Designing a minibinder against an acetolactate synthase 3 regulatory subunit domain protein

The target is an acetolactate synthase 3 regulatory subunit domain protein from Chromatiales.

Target sequence: MNHTLRMTIQKVEGAIIRLLGLIERRGFSVTGMNAHADEAAQRVEITVHVNSSGRSIETLAKQIEKLYDVHSVACLTAAEPRPVLKESVAC

Starting binder sequence: GIKFSEDDVQYVDSSKDGDYYRYVAFAKKGDENYLLILRVDENDNIISAQIIPVDNAEALFDYNKKRKELKRKFIKLLKKVQ

Modelled complex:
């Protein structure tokens, strides 16, 4: 099942690797990411595309909100346009 | 597929997650930006490798440019999958 999360995070060291770690520990795979910096607020707006089998995206979103560097999180519907994904490599 | 040289990799971070290490790198090739993720066991065997397209990602990584030793380790690992 594919999902899209949109979040605003503080621009701090380690924020991305902590986010990716939480997503993976909860059984989701990241399939794409887009970022837009808000320089005035020192924040980054991130759209993350994830995939899982049978995991609750709402539970994941609530867990992401609890990260101290995360300002907000929203789950976007599957009807929204998605960016074209680039090639993936697996071992 | 796409391949990355040492000069393409701009920033690297790592963390340990249970039984494995996760390396996350920002890479730039021409005008394209990528997030590279390697999962590695305790013996440096590659469990998985991902290339994730990203847009406007430079703002995410400005703050962590100093880790030359980590970058060297990441490049060694990356060569195993390329």
């Amino acid at each position: 099942m594919n999902h899209t999360l949109r979040m605003t995070i503080q621009k701090v060291e380690g924020a991305i690797i902590r986010l990716l770690g939480l997503i993976e520990r909860r059984g989701f795979s990241v399939t794409g990411m887009n970022a837009h910096a808000d320089e005035a607020a020192q924040r980054v707006e991130i759209t993350v595309h994830v995939n899982s089998s049978g995991r609750s995206i709402e539970t994941l979103a609530k867990q992401i909100e609890k990260l101290y560097d995360v300002h907000s999180v929203a789950c976007l519907t599957a009807a929204e346009p998605r960016p074209v994904l680039k090639e993936s490599v697996a071992c | 597929g796409i391949k990355f040289s040492e000069d393409d990799v701009q920033y690297v971070d790592s963390s340990k997650d249970g039984d494995y290490y996760r390396y996350v790198a920002f890479a730039k090739k021409g005008d394209e930006n990528y997030l590279l993720i390697l999962r590695v066991d305790e013996n440096d065997n590659i469990i998985s490798a991902q290339i994730i397209p990203v847009d406007n990602a430079e703002a995410l990584f400005d703050y962590n440019k100093k880790r030359k030793e980590l970058k060297r380790k990441f490049i060694k690992l990356l060569k195993k999958v390329q």

Every structure and outcome described here is a computed prediction, and none comes from an experiment.

Round 1. The binder is mutated from S to M at position 15, a first-strand site that rests against I17 of the target's helix. Predicted binding is unchanged. The longer methionine also reaches target R18, but binder D17 loses some of its contact with target R25, and the two effects may cancel. The starting design remains the current lead.

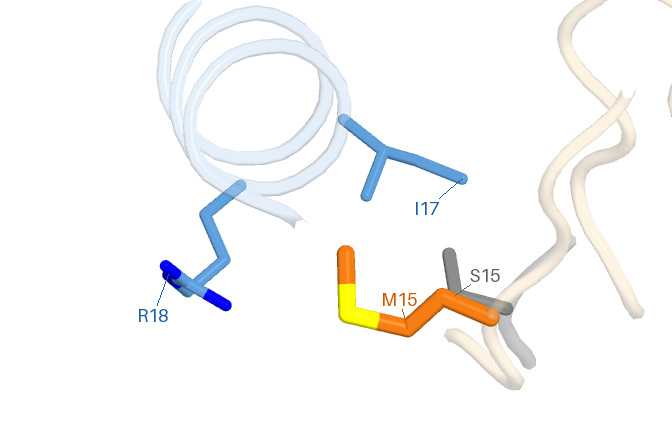
S to M at binder position 15, with the old side chain in gray, the new one in orange and target I17 and R18 in blue. Throughout, dashed lines are the polar contacts of just the one model drawn; the text counts only contacts that most of the models share.

Round 2. D to E at position 55 lengthens a fourth-strand residue whose backbone hydrogen-bonds to that of target A35. This makes no real difference to predicted binding, and the lead stays. E55 adds a backbone bond to target M33 and touches N34, which also hydrogen-bonds to binder N56. Backbone pairing needs no particular side chain, which may explain the indifference.

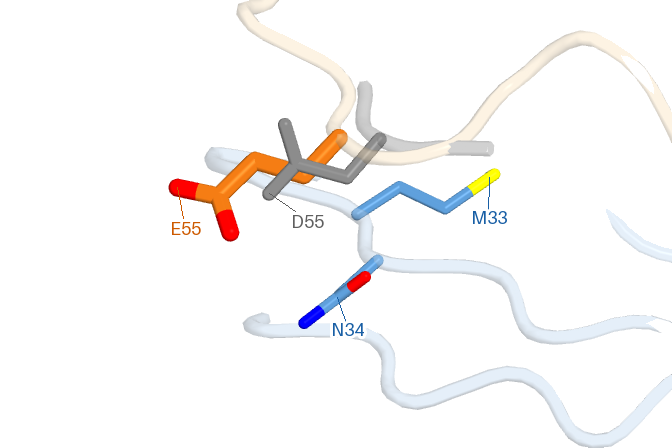
D to E at binder position 55, beside target M33 and N34.

Round 3. The mutation is Y to N at position 20, a second-strand site with no lasting hold on the target. Predicted binding stays level, and the tyrosine is kept. The asparagine finds no partner either, so the interface apparently has little at stake here.

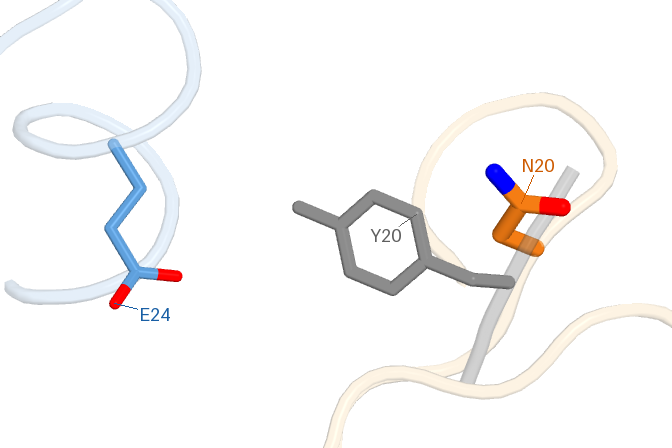
Y to N at binder position 20, with target E24.

Round 4. S to L at position 14 replaces a first-strand serine that only grazes target I17. Predicted binding is reduced, and the mutation is dropped. The leucine brushes I17 just as lightly, so the contacts do not explain the loss.

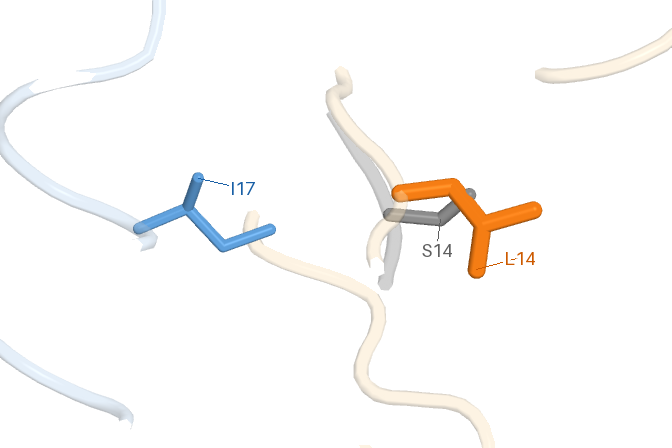
S to L at binder position 14, near target I17.

Round 5. E to D at position 32 shortens a third-strand side chain that makes no regular contact with the target. Predicted binding is unaffected, and the lead stands. The aspartate keeps the same charge and is equally unengaged, while binder R67 settles against target E13 to no evident benefit.

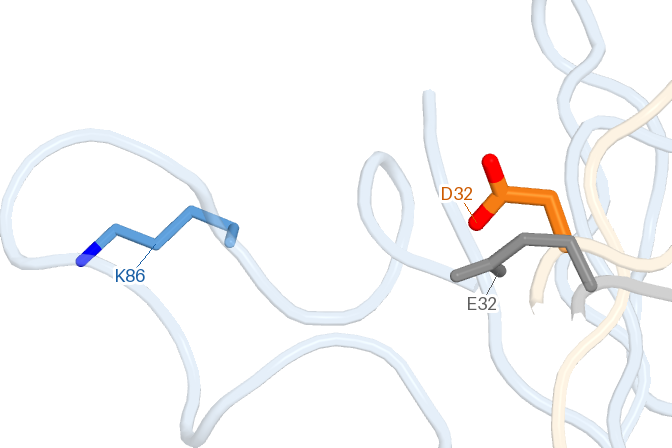
E to D at binder position 32, with target K86.

Round 6. Three mutations come together: S to M at position 15, Y to F at position 63 and K to E at position 65. Binder S15 touches target I17, and K65 has no stable partner. Y63, in the loop after the fourth strand, lies against target V12 and E13 and hydrogen-bonds to the V12 backbone. Predicted binding is improved, and this variant becomes the current lead. M15 spans target I17 and R18, but neither F63 nor E65 holds a persistent contact, and binder D55 loses its backbone bond to target A35. These contacts do not account for the gain. Since M15 alone was neutral, the loop mutations probably contribute, though their roles cannot be separated.

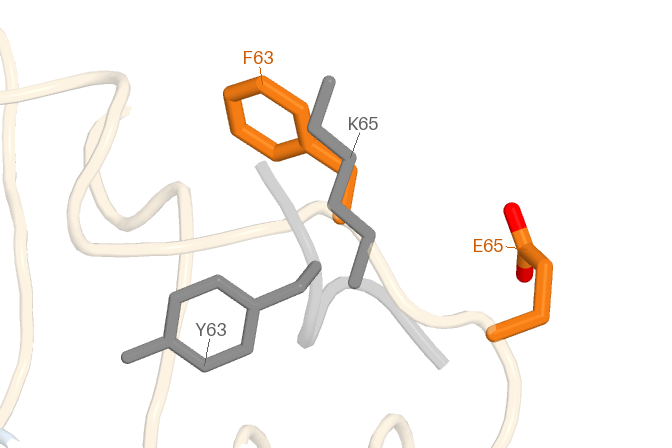
Y to F at binder position 63 and K to E at position 65, with the old binder overlaid on the new pose and no target residue near enough to draw.

Round 7. V to E at position 24 alters a second-strand residue that sits against target I17 and L20. Predicted binding is sharply reduced, and the valine stays. The variant cannot be placed on the target with any confidence. The likely cause is that a carboxylate pressed against these hydrocarbon side chains would lose its water and gain no compensating partner.

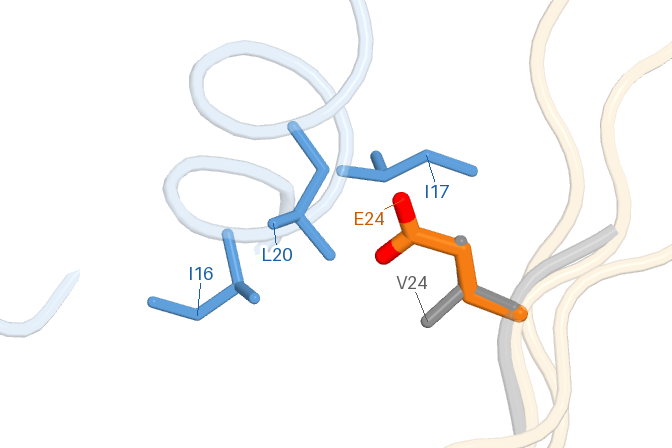
V to E at binder position 24, with the variant overlaid on the earlier design's pose beside target I16, I17 and L20.

Round 8. D to E at position 17 extends a first-strand side chain that leans on target R25 and forms a salt bridge with it. The result is improved predicted binding, and E17 joins the lead. The salt bridge persists, and farther away binder A59 gains contact with target A35 and H36. The bridge was already present, so the benefit may come from a small shift in how the binder sits.

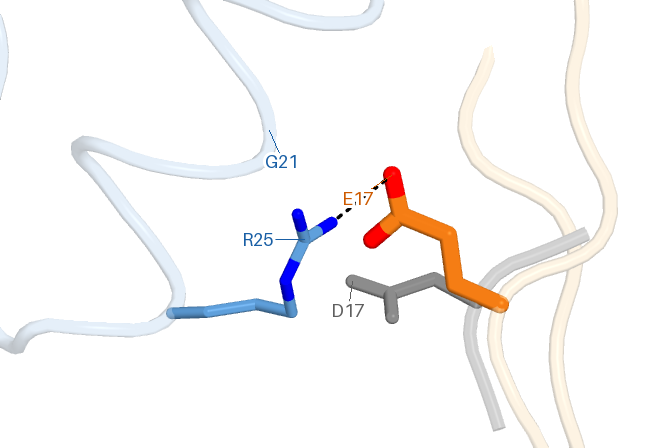
D to E at binder position 17, with target G21 and R25.

Round 9. The mutation is I to M at position 37, a third-strand site that touches target E24 in the current lead. Predicted binding is improved, and the methionine is carried forward. It reaches target L20 as well as E24, and binder R22 comes to rest on target I17. A flexible, unbranched side chain probably fits this hydrophobic stretch of the helix more closely.

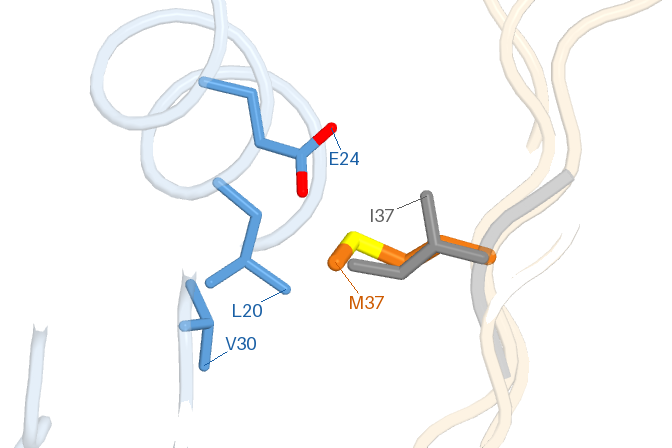
I to M at binder position 37, with target L20, E24 and V30.

Round 10. A to V at position 57 enlarges a loop residue that has no consistent contact with the target. Predicted binding improves, making this the new lead. The valine lies against M33 and N34 on a target strand, while binder R67 gives up its salt bridge to target E13. The added packing plausibly outweighs that ion pair.

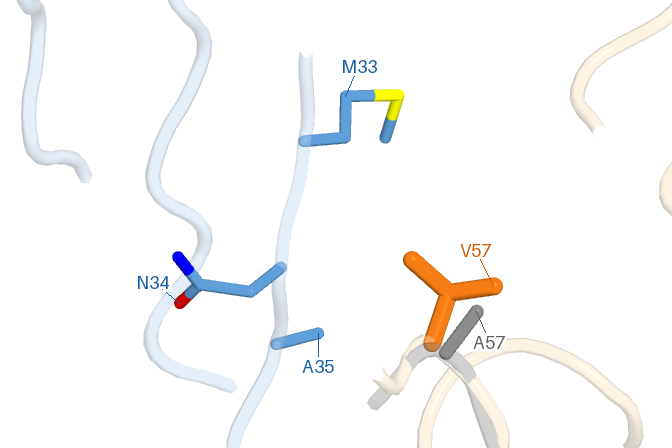
A to V at binder position 57, with target M33, N34 and A35.

Round 11. F to N at position 63 replaces a ring that, in the current lead, now nestles among target I9, Q10, K11, A15, I16 and V44. Predicted binding is essentially unchanged, and F63 is retained. The asparagine makes no lasting contact, and the binder's Y11 and D62 lose target I16 and K11, respectively. However, binder L60 reaches target V44, and binder K66 pairs with target E13. The loop seems able to rearrange, so even a well-surrounded ring can be dispensable.

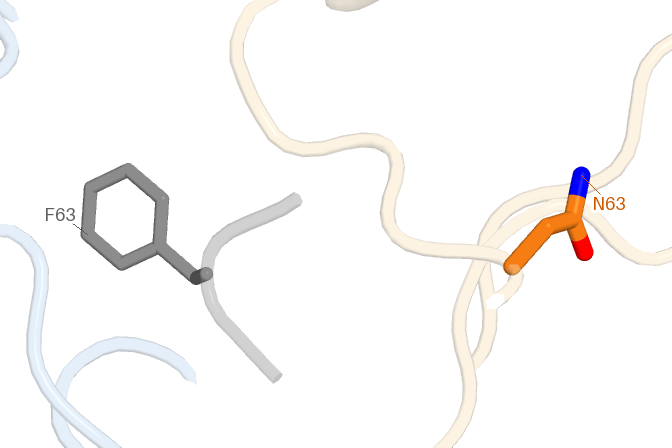
F to N at binder position 63, with the old binder overlaid on the new pose and no target residue near enough to draw.

Round 12. E to M at position 17 replaces the glutamate that touches target R25 and pairs with its charge. Predicted binding holds steady, as does the lead. The methionine lies along target G21, E24 and R25, and E24 gains a hydrogen bond from binder Y20 and a salt bridge from binder R39. The binder's R22 and L35 lose some contact with the helix. Either these changes balance, or the original salt bridge matters little.

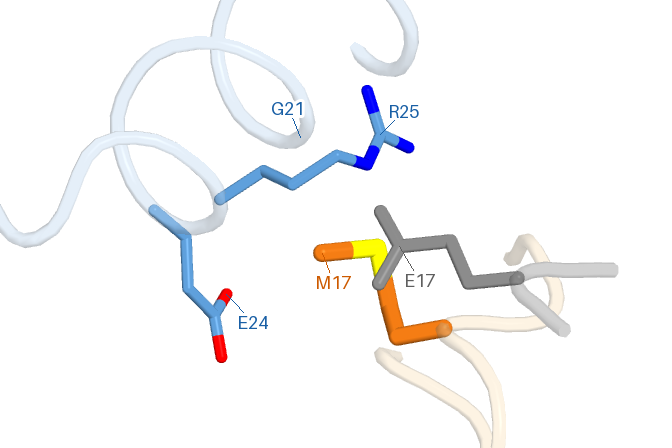
E to M at binder position 17, with target G21, E24 and R25.

Round 13. The mutation is E to Y at position 65, where the binder's loop backbone now hydrogen-bonds to target E13 and the two negative charges lie close together. There is no appreciable change in predicted binding, so E65 stays. The tyrosine does not engage the target, and relief of the repulsion may be offset by loss of the hydrogen bond.

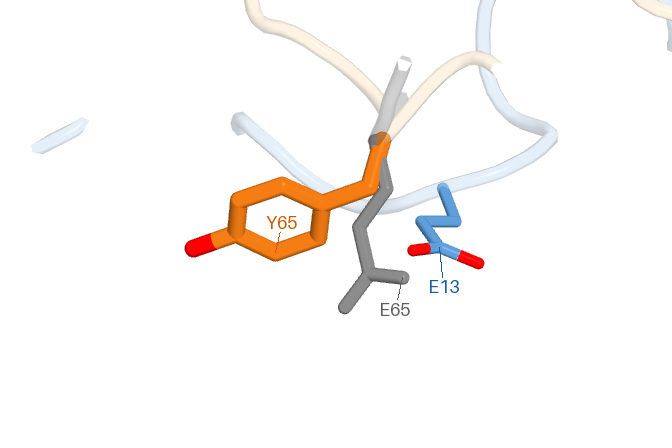
E to Y at binder position 65, near target E13.

Round 14. This round combines Y to L at position 11, R to I at position 22 and N to M at position 64. Binder Y11 touches target I16, and R22 lies along target I17, G21 and E24. N64 meets target E13 and hydrogen-bonds to the G14 backbone. Predicted binding is greatly reduced, and all three are discarded. L11 loses its contact, I22 only skims target I17, and M64 only skims target I16. The binder's V57 and F63 also lose target N34 and A15, respectively. The grip appears to loosen in several places, and no single mutation can be blamed.

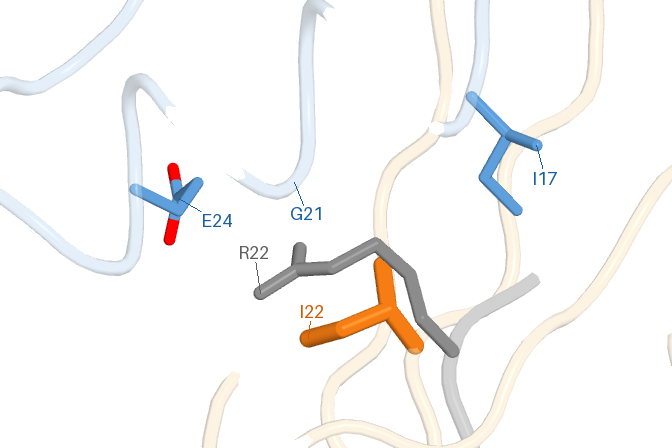
R to I at binder position 22, with target I17, G21 and E24.

Round 15. V to M at position 24 returns to the site facing target I17 and L20. Predicted binding is about the same, and the lead keeps its valine. The methionine preserves both contacts and adds target I16, while binder L60 picks up target V44. Together with round 7, this suggests that nonpolar character matters more here than exact size.

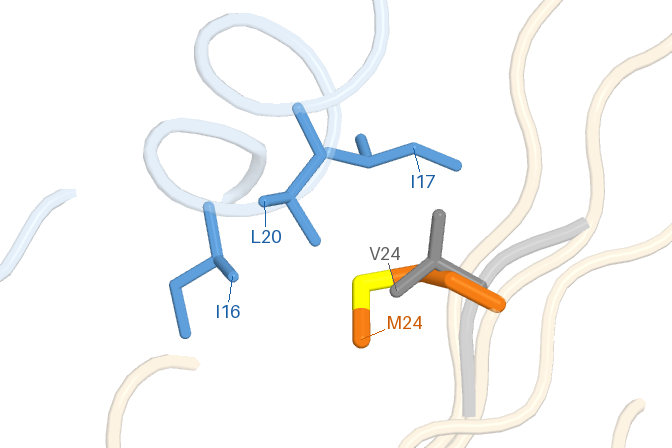
V to M at binder position 24, with target I16, I17 and L20.

Round 16. E to A at position 17 trims the side chain that forms the salt bridge with target R25. Predicted binding is unchanged, and E17 remains. The alanine falls out of contact, and the binder's M15 and M37 lose target R18 and V30, respectively. As both alanine and methionine can stand in for glutamate, the bridge looks optional. The gain in round 8 may owe more to removing aspartate than to adding glutamate.

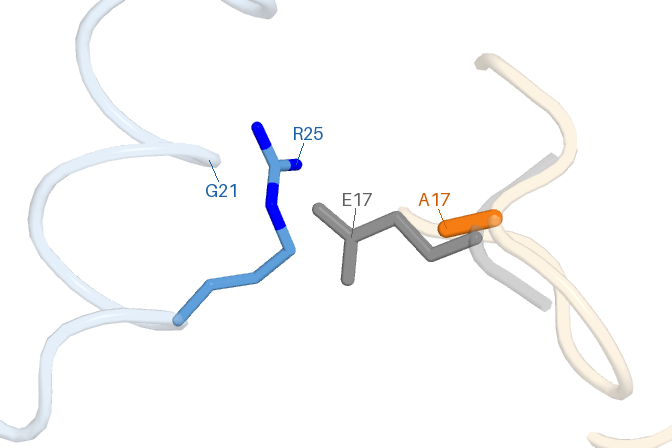
E to A at binder position 17, with target G21 and R25.

Round 17. The mutations are R to Q at position 22, I to T at position 52 and D to S at position 55. Binder R22 rests on target I17, G21 and E24, I52 covers target V30 and T31, and D55 now pairs its backbone with target M33. Predicted binding is reduced, and the lead is kept. Q22 merely brushes the helix, and T52 retains only target T31, though S55 preserves the backbone bond. The binder's M37 and A59 lose target V30 and A35, respectively. Binder Q50 trades its hydrogen bond to target E24 for one to the V30 backbone, and binder R67 regains its salt bridge to target E13. Thinner packing is a plausible cause, but the individual effects are unknown.

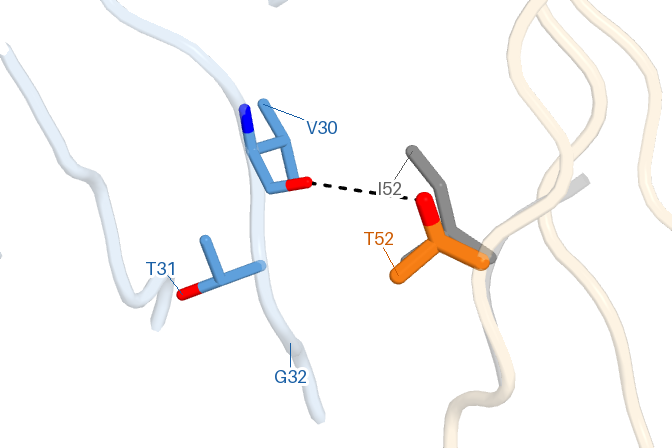
I to T at binder position 52, with target V30, T31 and G32.

The best design is the lead from round 10, which carries M15, E17, M37, V57, F63 and E65. Its predicted binding is greatly improved over the start, and its interface is modelled with confidence.

Final binder sequence: GIKFSEDDVQYVDSMKEGDYYRYVAFAKKGDENYLLMLRVDENDNIISAQIIPVDNVEALFDFNEKRKELKRKFIKLLKKVQ

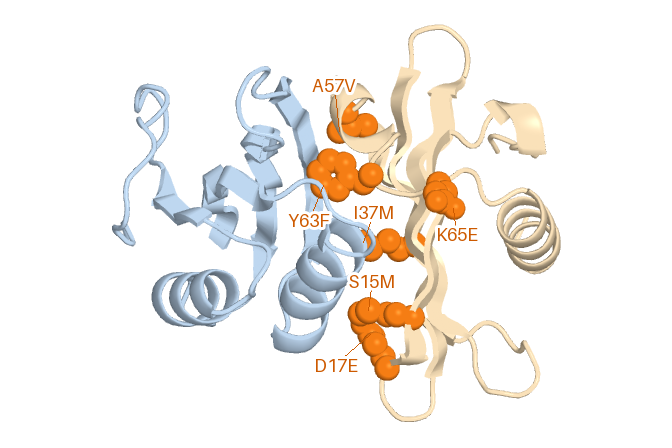
The whole final complex, with the target in pale blue, the binder in pale orange and the side chains that differ from the start as orange spheres.

The predictions favor a binder that covers the target's hydrophobic I16, I17, L20, V30 and M33 with nonpolar side chains. Binder position 24 accepts valine or methionine, and methionine is preferred to isoleucine at 37. The binder's F26, L35, I52, V54 and L60 complete this surface, although none is tested alone. Along the target's strand from M33 to A35, the modelled binder pairs its backbone through positions 55 and 56 and benefits from valine at 57.

The surrounding sites are more forgiving. Binder position 17 takes glutamate, methionine or alanine, while aspartate is less favored. M15, F63 and E65 help as a group, yet none proves important when changed singly. The predictions argue most clearly against a negative charge at binder position 24, and also against leucine at 14. They suggest keeping the binder's Y11, R22, I52 and N64, with the caveat that these are replaced only in combination. Throughout, extra contacts or salt bridges alone do not guarantee better predicted binding.